# An antibody Fv against the CBM20 domain of glucoamylase P

The starting design is an antibody Fv that sits with CDR-H3 at the centre of its interface with the CBM20 domain of glucoamylase P from *Amorphotheca resinae*.

Target sequence: VTSSCQVSITFNINATTYYGENLYVIGNSSDLGAWNIADAYPLSASAYTQDRPLWSAAIPLNAGEVISYQYVRQEDCDQPYIYETVNRTLTVPACGGAAVTTDDAWMG

Starting design: VH: QVQLVQSGAEVKKPGSSVKVSCKASGGSLKTSAIHWVRQAPGQGLEWIGRIIPVNDEANYNQKFKGRATITADKSTSTAYMELSSLRSEDTAVYYCARTTNPYGLLLKYWGQGTLVTVSS VL: QIQLTQSPSSLSASVGDRVTITCSASSSVRYIYWYQQKPGKAPKAWIYYTSKLASGVPSRFSGSGSGTDYTLTISSLQPEDFATYYCQQYEDGPPTFGGGTKVEIK

The predicted pose of the binder on its target:
Amino acid sequence: VTSSCQVSITFNINATTYYGENLYVIGNSSDLGAWNIADAYPLSASAYTQDRPLWSAAIPLNAGEVISYQYVRQEDCDQPYIYETVNRTLTVPACGGAAVTTDDAWMG
Amino acid sequence: QVQLVQSGAEVKKPGSSVKVSCKASGGSLKTSAIHWVRQAPGQGLEWIGRIIPVNDEANYNQKFKGRATITADKSTSTAYMELSSLRSEDTAVYYCARTTNPYGLLLKYWGQGTLVTVSS
Amino acid sequence: QIQLTQSPSSLSASVGDRVTITCSASSSVRYIYWYQQKPGKAPKAWIYYTSKLASGVPSRFSGSGSGTDYTLTISSLQPEDFATYYCQQYEDGPPTFGGGTKVEIK
Repeated sequence: VTSSCQVSITFNINATTYYGENLYVIGNSSDLGAWNIADAYPLSASAYTQDRPLWSAAIPLNAGEVISYQYVRQEDCDQPYIYETVNRTLTVPACGGAAVTTDDAWMG
Repeated sequence: QVQLVQSGAEVKKPGSSVKVSCKASGGSLKTSAIHWVRQAPGQGLEWIGRIIPVNDEANYNQKFKGRATITADKSTSTAYMELSSLRSEDTAVYYCARTTNPYGLLLKYWGQGTLVTVSS
Repeated sequence: QIQLTQSPSSLSASVGDRVTITCSASSSVRYIYWYQQKPGKAPKAWIYYTSKLASGVPSRFSGSGSGTDYTLTISSLQPEDFATYYCQQYEDGPPTFGGGTKVEIK
């Protein structure tokens, strides 16, 4: 029996944010929270600049899986979540396939 | 309920190091930042640094000149702050504090504090 | 780094008094956060984003201000409000706190 594998998918999104905001990716995969906002995956702003407002996370996902996902933002202190207005998809590569990096921009 | 429980008080000699632990329960470290703030006796609050455990992003107050090291162990939900080359002015209560979001700014949950006394 | 100057450093007041505490920043900030601390205890989050009350904070507290000048106001002081209040900023450089304002029973 061949073991399934995970392939790292880098979710990159440019989104201008106010100080103290956070971005998450949510999606159908359990690793993306299975559409439960409490389990959404937080993105990193470590590479964020004014010229490139980049939010990023590398997330292992199951090879071959068709992923449906959205980006969500939230201000500090349990403010309401604001969902992106688009639903996005990607197919995770097969085992041994090339890594995938998205090049998304906030659609709100 | 979110709780932060810190290690016990310490008495240290000048020139030594101290490592204070901060164990978090309730809520995920994945969605928070852990900050360290100290308070000398009778004085105000001073920020030392923070860590965002999901990506190990740490930032420090430059005043500590690389003397402070902040780490997190996600498997035990514990953050640590190590302060080296201790001096008498480092005598203080050291607090850990937690945000609800990784880049959140409000220090919403606080540990009970750890007194570190540096005496010659 | 941005310095925060709180005024006054201490005050004495009676139950029922209106109390105003100021926090002045050395350069412009967008938001000020306030913490309440009682002796022997850790600070508690009190006001965030300048004017929003943290959970459980009574409505007699309010915050206001912009730019470099911010205030915390207690409209009618109660016995449980006797504490030290700290302002904080996280706009530029390391987060910094004001020196605190101690509110004491007259």

Numbering is sequential along each chain. Binder residues are marked VH or VL, and unmarked residues belong to the target.

VH Tyr103 nestles among Asn22, Ser44, Ala45 and the target's Trp55. To one side, CDR-H1 and CDR-H2 cover Tyr41, Pro42 and Ser44. To the other, CDR-H3 and VL meet Tyr19 and the acidic loop containing Asp76, Cys77 and Asp78. All structures and binding effects here are computed rather than measured. Each trial mutates the best design so far, called the template.

## The central site and the Tyr41 edge

Trial 1 makes three mutations: VH Asn55→Arg, VH Asn101→Lys and VH Tyr103→Met. The predicted outcome for binding is a large decline. The original residues hydrogen-bond to Ser44, Tyr24, Asn22 and Ala45, whereas the variant cannot be placed reliably. Losing the central aromatic ring is a plausible cause, but it is not isolated.

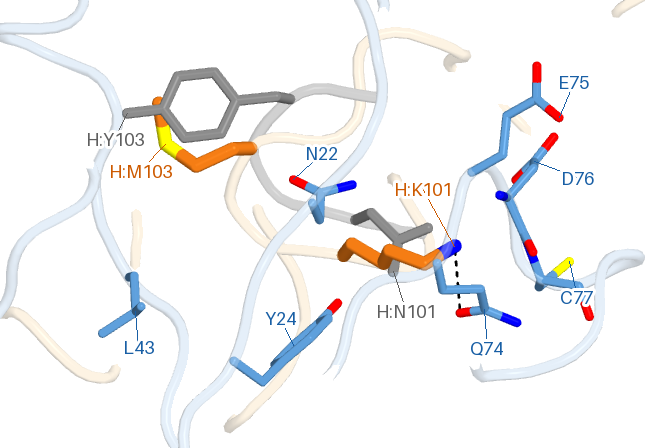
VH Asn101→Lys and Tyr103→Met, with old side chains gray, new ones orange, and target residues including Asn22, Tyr24 and Gln74 blue. Throughout, dashed lines are the polar contacts of just the one model drawn; the text counts only contacts that most of the models share.

Trial 2 evaluates VH Lys30→Arg. This binder is predicted to bind more weakly than the template. Lysine lies against Tyr41 and Pro42, while arginine leaves Pro42 and hydrogen-bonds to the backbones of Asp31 and Asp39. Meanwhile, VH Leu105 and VH Leu106 lose their backbone bonds to Asp76, a distant cost that may outweigh the local gain.

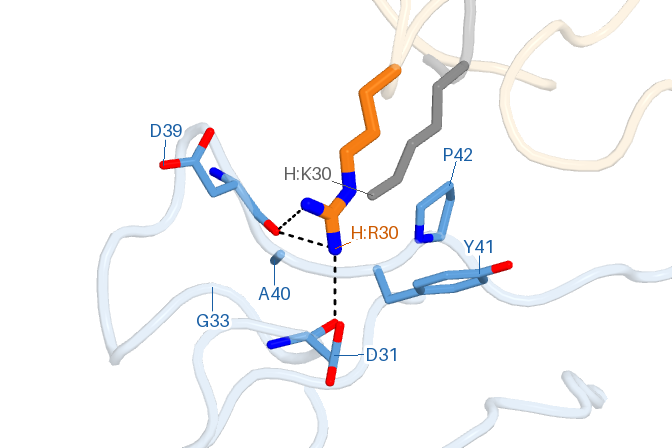
VH Lys30→Arg beside Asp31, Asp39, Tyr41 and Pro42.

In trial 3, combining VH Lys30→Arg, VH Pro102→Ile and VL Glu91→Tyr probably makes little difference to predicted binding. Arginine again reaches Asp31 and Asp39, and the isoleucine and tyrosine backbones bond to Asn22 and Tyr19, respectively. However, VH Lys108 loses its salt bridge with Asp78, so gains and losses seem to cancel. The template stays.

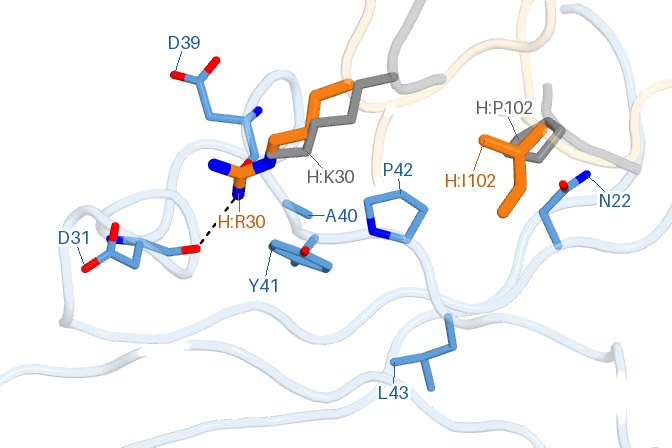
VH Lys30→Arg and Pro102→Ile with Asn22, Asp31, Asp39 and Pro42.

## The Pro42 patch and the rim of the acidic loop

Trial 4 pairs VH Asn55→Trp with VH Thr100→Leu. Benchmarked against the template, the variant ranks higher for predicted binding. Tryptophan trades a hydrogen bond to Ser44 for broad contact along Pro42, Leu43 and Ser44. Leucine settles against Cys77, which threonine only grazed. Either may help by burying nonpolar surface, and both are carried forward.

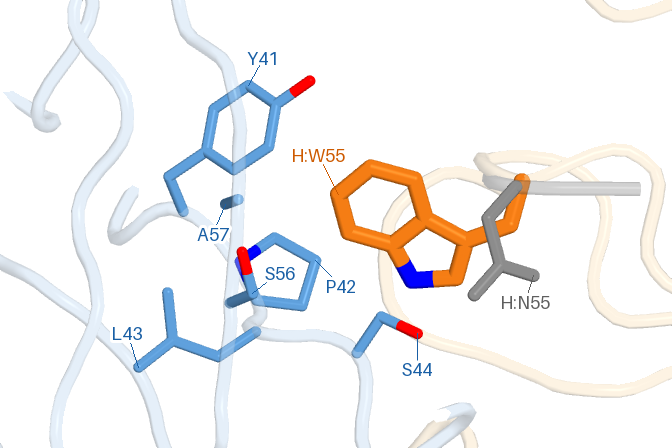
VH Asn55→Trp beside Pro42, Leu43 and Ser44.

Trial 5 introduces VL Lys52→Asn. Computationally, this binder compares unfavorably with the template. The lysine has hydrogen-bonded to Gln79 since trial 4, and asparagine appears too short to keep that bond. VL Tyr49 also loses its packing against Asp76.

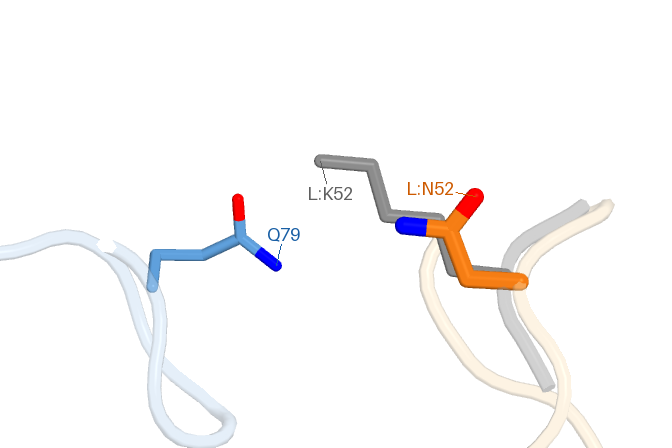
VL Lys52→Asn near Gln79.

Trial 6 applies VH Trp55→Asn, VH Leu100→Thr and VH Leu107→Pro. The expected result is a decline in binding. The two reversions exchange packing on Pro42, Leu43 and Cys77 for hydrogen bonds to Ser44 and Asp78. This supports the reading of trial 4, although the proline, which makes no lasting target contact, could also disturb CDR-H3.

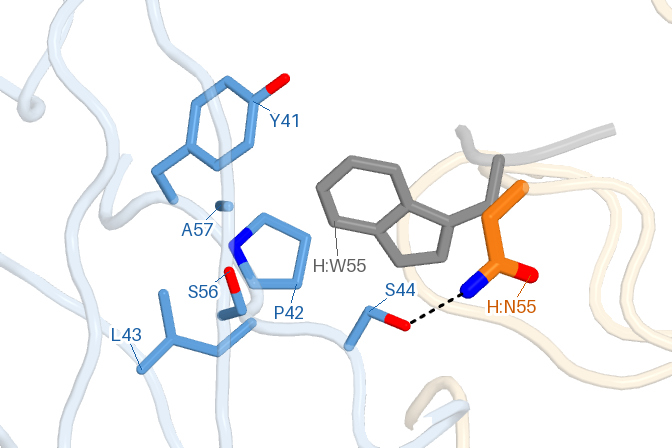
VH Trp55→Asn beside Pro42, Leu43 and Ser44.

## CDR-H3 and its flanking contacts

Trial 7 evaluates VH Leu106→Ile with VL Tyr90→Asp. This binder is modelled to bind about as strongly as the template. Isoleucine keeps the backbone bond to Asp76 and shifts its packing there from Cys77. The new aspartate's backbone bonds to Tyr19, but VL Tyr49 loses its bond to Asp76, suggesting an even trade. Neither mutation is kept.

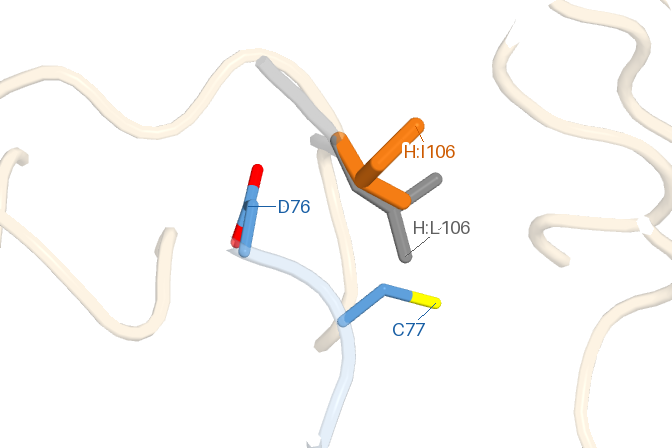
VH Leu106→Ile beside Asp76 and Cys77.

In trial 8, the combination of VH Lys30→Phe, VH Leu105→Pro and VL Tyr48→Trp is predicted to impair binding. Each mutation removes a hydrogen bond present in the template: to the Asp39 backbone, to Asp76 and to Gln79, respectively. Proline, notably, has no backbone NH to donate. All three replacements still touch the target, but packing apparently does not compensate.

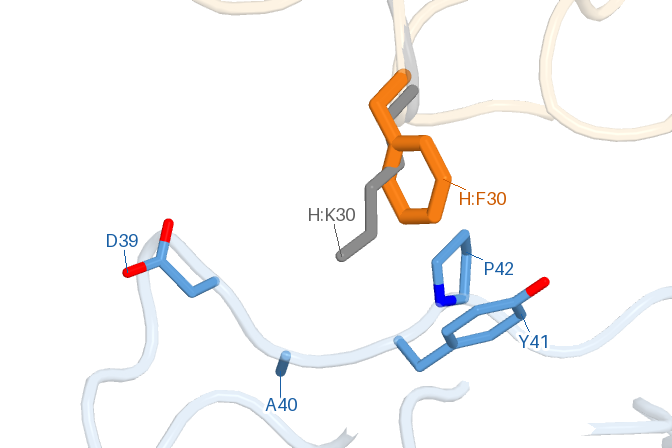
VH Lys30→Phe beside Asp39, Tyr41 and Pro42.

Trial 9 combines VH Thr31→Arg, VH Pro102→Ile and VH Tyr103→Gly. Against the template, it ranks far lower for predicted binding. In the template, VH Thr31 rests on Tyr24 and VH Tyr103 fills the central site; the variant yields no trustworthy complex. As in trial 1, suspicion falls on the missing tyrosine, again without proof.

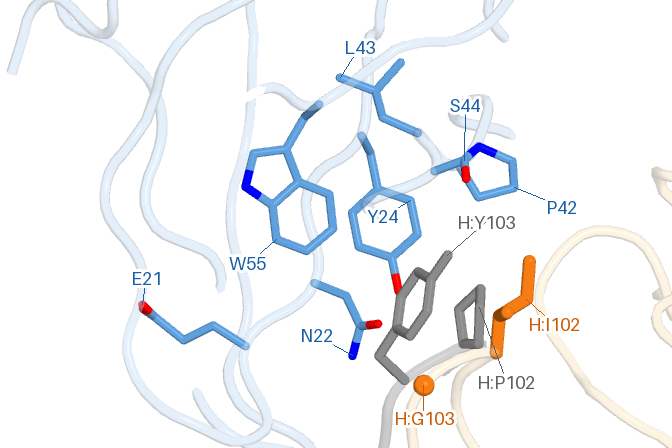
VH Tyr103→Gly and Pro102→Ile with target Asn22, Pro42, Ser44 and Trp55.

Trial 10 carries VH Pro102→Val and VL Ala54→Leu. Computationally, it binds more favorably than the template. Valine sits against Pro42, which proline only brushed, and VH Lys30 gains a bond to the Asp31 backbone. VL position 54 has no persistent contact before or after, so contacts do not explain any part it plays. Both mutations enter the template.

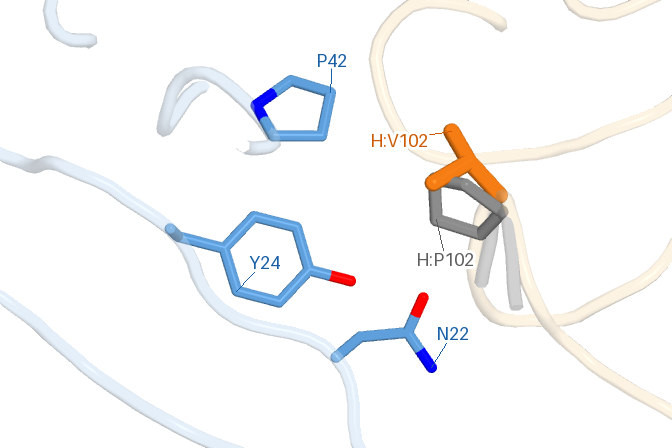
VH Pro102→Val among Asn22, Tyr24 and Pro42.

Trial 11 makes the mutations VH Leu100→Arg and VH Leu105→Gly. The predicted outcome is essentially no change. Arginine keeps contact with Cys77, bonds to its backbone and forms a salt bridge with Asp78. Glycine retains the backbone bond to Asp76 but gives up packing on Tyr19 and Gly20, possibly offsetting those gains. The template stays.

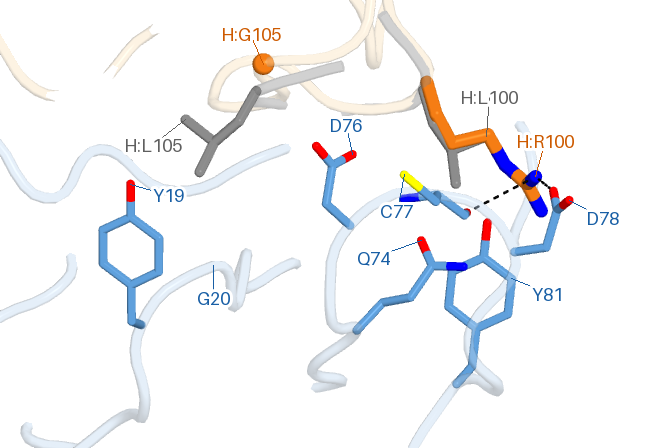
VH Leu100→Arg and Leu105→Gly with Tyr19, Gly20, Cys77 and Asp78.

## The surface of Tyr41 and Pro42

Trial 12 evaluates VH Lys30→Trp. This binder is expected to bind far more weakly than the template. Lysine bonds to the backbones of Asp31 and Asp39 and lies along Tyr41, whereas tryptophan merely skims Pro42. VH Trp55 also loses Pro42, and VH Tyr103 loses Ser44, suggesting that the bulky ring unsettles neighbouring loops.

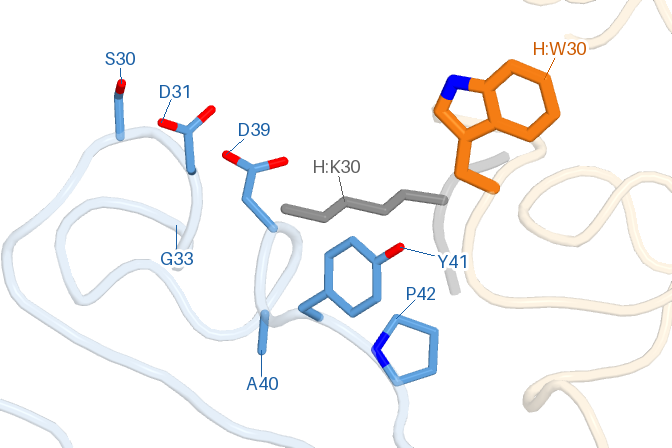
VH Lys30→Trp near Asp31, Asp39, Tyr41 and Pro42.

In trial 13, VH Val54→Ala, VH Leu100→Val and VL Glu91→Lys together are predicted to impair binding severely. No dependable binding geometry emerges. The shorter side chains might weaken packing on Tyr41, Pro42 and Cys77, but their effects cannot be separated from the charge reversal near Tyr19.

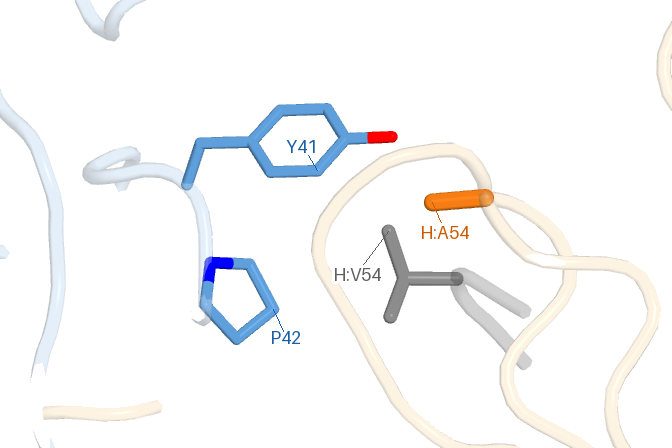
VH Val54→Ala beside Tyr41 and Pro42.

## From Tyr24 to the acidic loop

Trial 14 combines VH Asn101→Thr, VH Leu106→Ile and VL Arg30→Ile. Benchmarked against the template, it ranks slightly higher for predicted binding. Where asparagine bonded to Tyr24 and Gln74, threonine packs against them and bonds to Asn22 and Asp76. Tyr24 now bonds to the backbones of VH Thr31 and VH Val102. VL Ile30 preserves contact with Tyr19, but VH Ile106 loses the backbone bond to Asp76, perhaps limiting the gain. All three are kept.

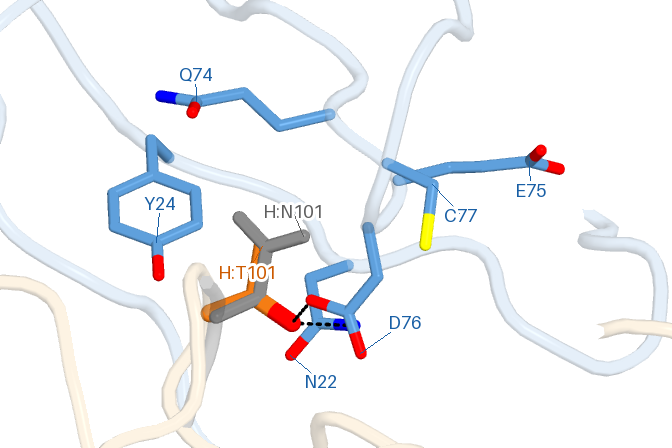
VH Asn101→Thr among Asn22, Tyr24, Gln74 and Asp76.

Trial 15 introduces VH Leu100→Lys. Computationally, this binder compares favorably with the template. Leucine by now rests only on Asp76. Lysine lies along Asp76, Cys77 and Tyr81 and bonds to the backbones of Glu75 and Cys77. Its hydrocarbon stem and positive tip seem well suited to an acidic loop offering carbonyl oxygens. It is carried forward.

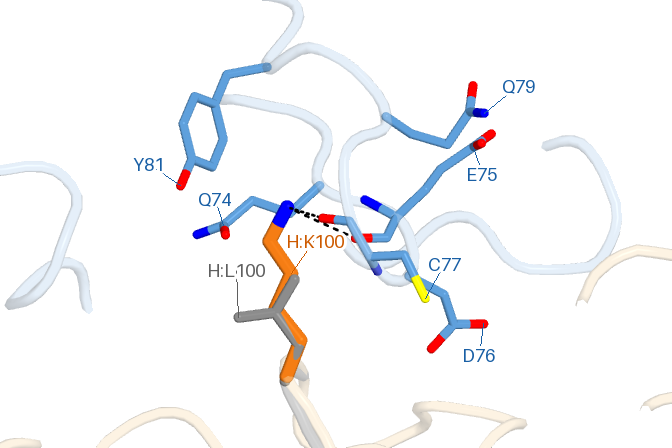
VH Leu100→Lys with Glu75, Asp76, Cys77 and Tyr81.

## The perimeter of the interface

Trial 16 applies VH Trp55→Phe and VL Glu91→Lys. The predicted outcome is a steep decline in binding. Phenylalanine touches the same residues as tryptophan, while lysine loses the backbone bond that glutamate now makes to Tyr19. VH Thr31 also lets go of Tyr24. The charge reversal is suspect because it recurs from trial 13, but the smaller ring may contribute.

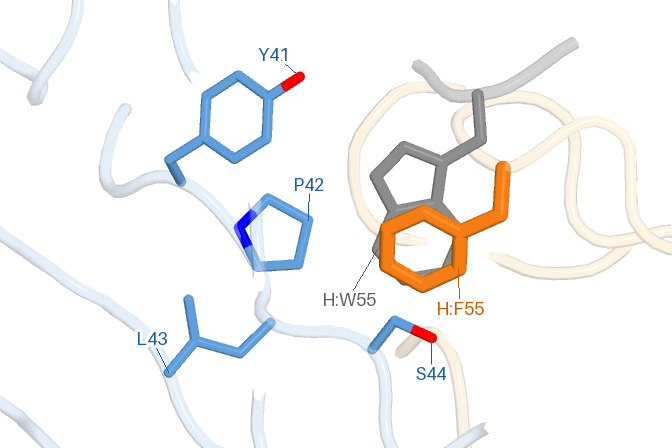
VH Trp55→Phe beside Pro42, Leu43 and Ser44.

Trial 17 evaluates VL Ile30→Phe with VL Tyr48→Met. This binder is modelled to bind much more weakly than the template. Phenylalanine fails to keep isoleucine's contact with Tyr19. Methionine still meets Cys77 but lacks tyrosine's hydroxyl, and the bond to Gln79 disappears. Either loss could matter.

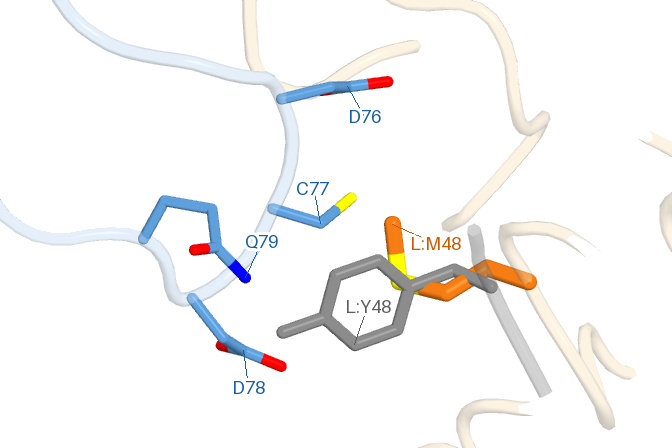
VL Tyr48→Met near Cys77 and Gln79.

In trial 18, VH Thr31→Ile probably makes no real difference to predicted binding. Both residues touch Tyr24 and Asp39, and the hydrogen bond to Tyr24 survives, since it uses the binder's backbone. Added contact with Ala38 may be balanced by VH Lys100 losing Tyr81. Threonine stays.

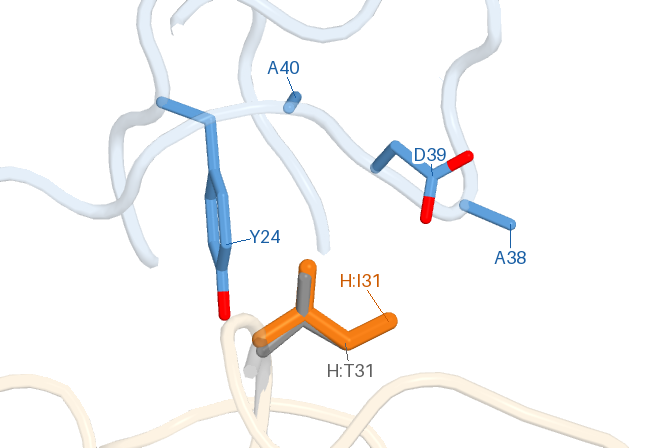
VH Thr31→Ile beside Tyr24, Ala38 and Asp39.

## The whole interface

The best design comes from trial 15 and is predicted to bind far better than the start. It carries VH Trp55, Lys100, Thr101, Val102 and Ile106, together with VL Ile30 and Leu54.

Final design: VH: QVQLVQSGAEVKKPGSSVKVSCKASGGSLKTSAIHWVRQAPGQGLEWIGRIIPVWDEANYNQKFKGRATITADKSTSTAYMELSSLRSEDTAVYYCARTKTVYGLILKYWGQGTLVTVSS VL: QIQLTQSPSSLSASVGDRVTITCSASSSVIYIYWYQQKPGKAPKAWIYYTSKLLSGVPSRFSGSGSGTDYTLTISSLQPEDFATYYCQQYEDGPPTFGGGTKVEIK

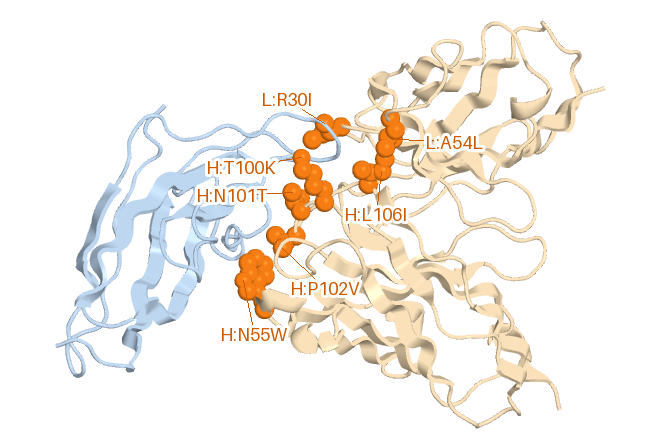
The final complex, with the target pale blue, the binder pale orange and side chains that differ from the start as orange spheres.

At the centre, the predictions favor tyrosine at VH 103, with compact threonine and valine at VH 101 and 102 against Asn22, Tyr24 and Pro42. Over Tyr41 to Ser44, they favor nonpolar cover from VH Val54 and VH Trp55. Around Tyr19, Cys77 and Gln79, they favor keeping VL Ile30, VL Glu91, VL Tyr48 and the long side chain of VL Lys52. Most of these preferences come from grouped mutations and remain tentative.

Single mutations give firmer support for lysines at VH 30 and VH 100, which reach target backbone carbonyls on either flank. The predictions argue against arginine or aromatic rings at VH 30 and, less directly, against lysine at VL 91 or the removal of VH Tyr103.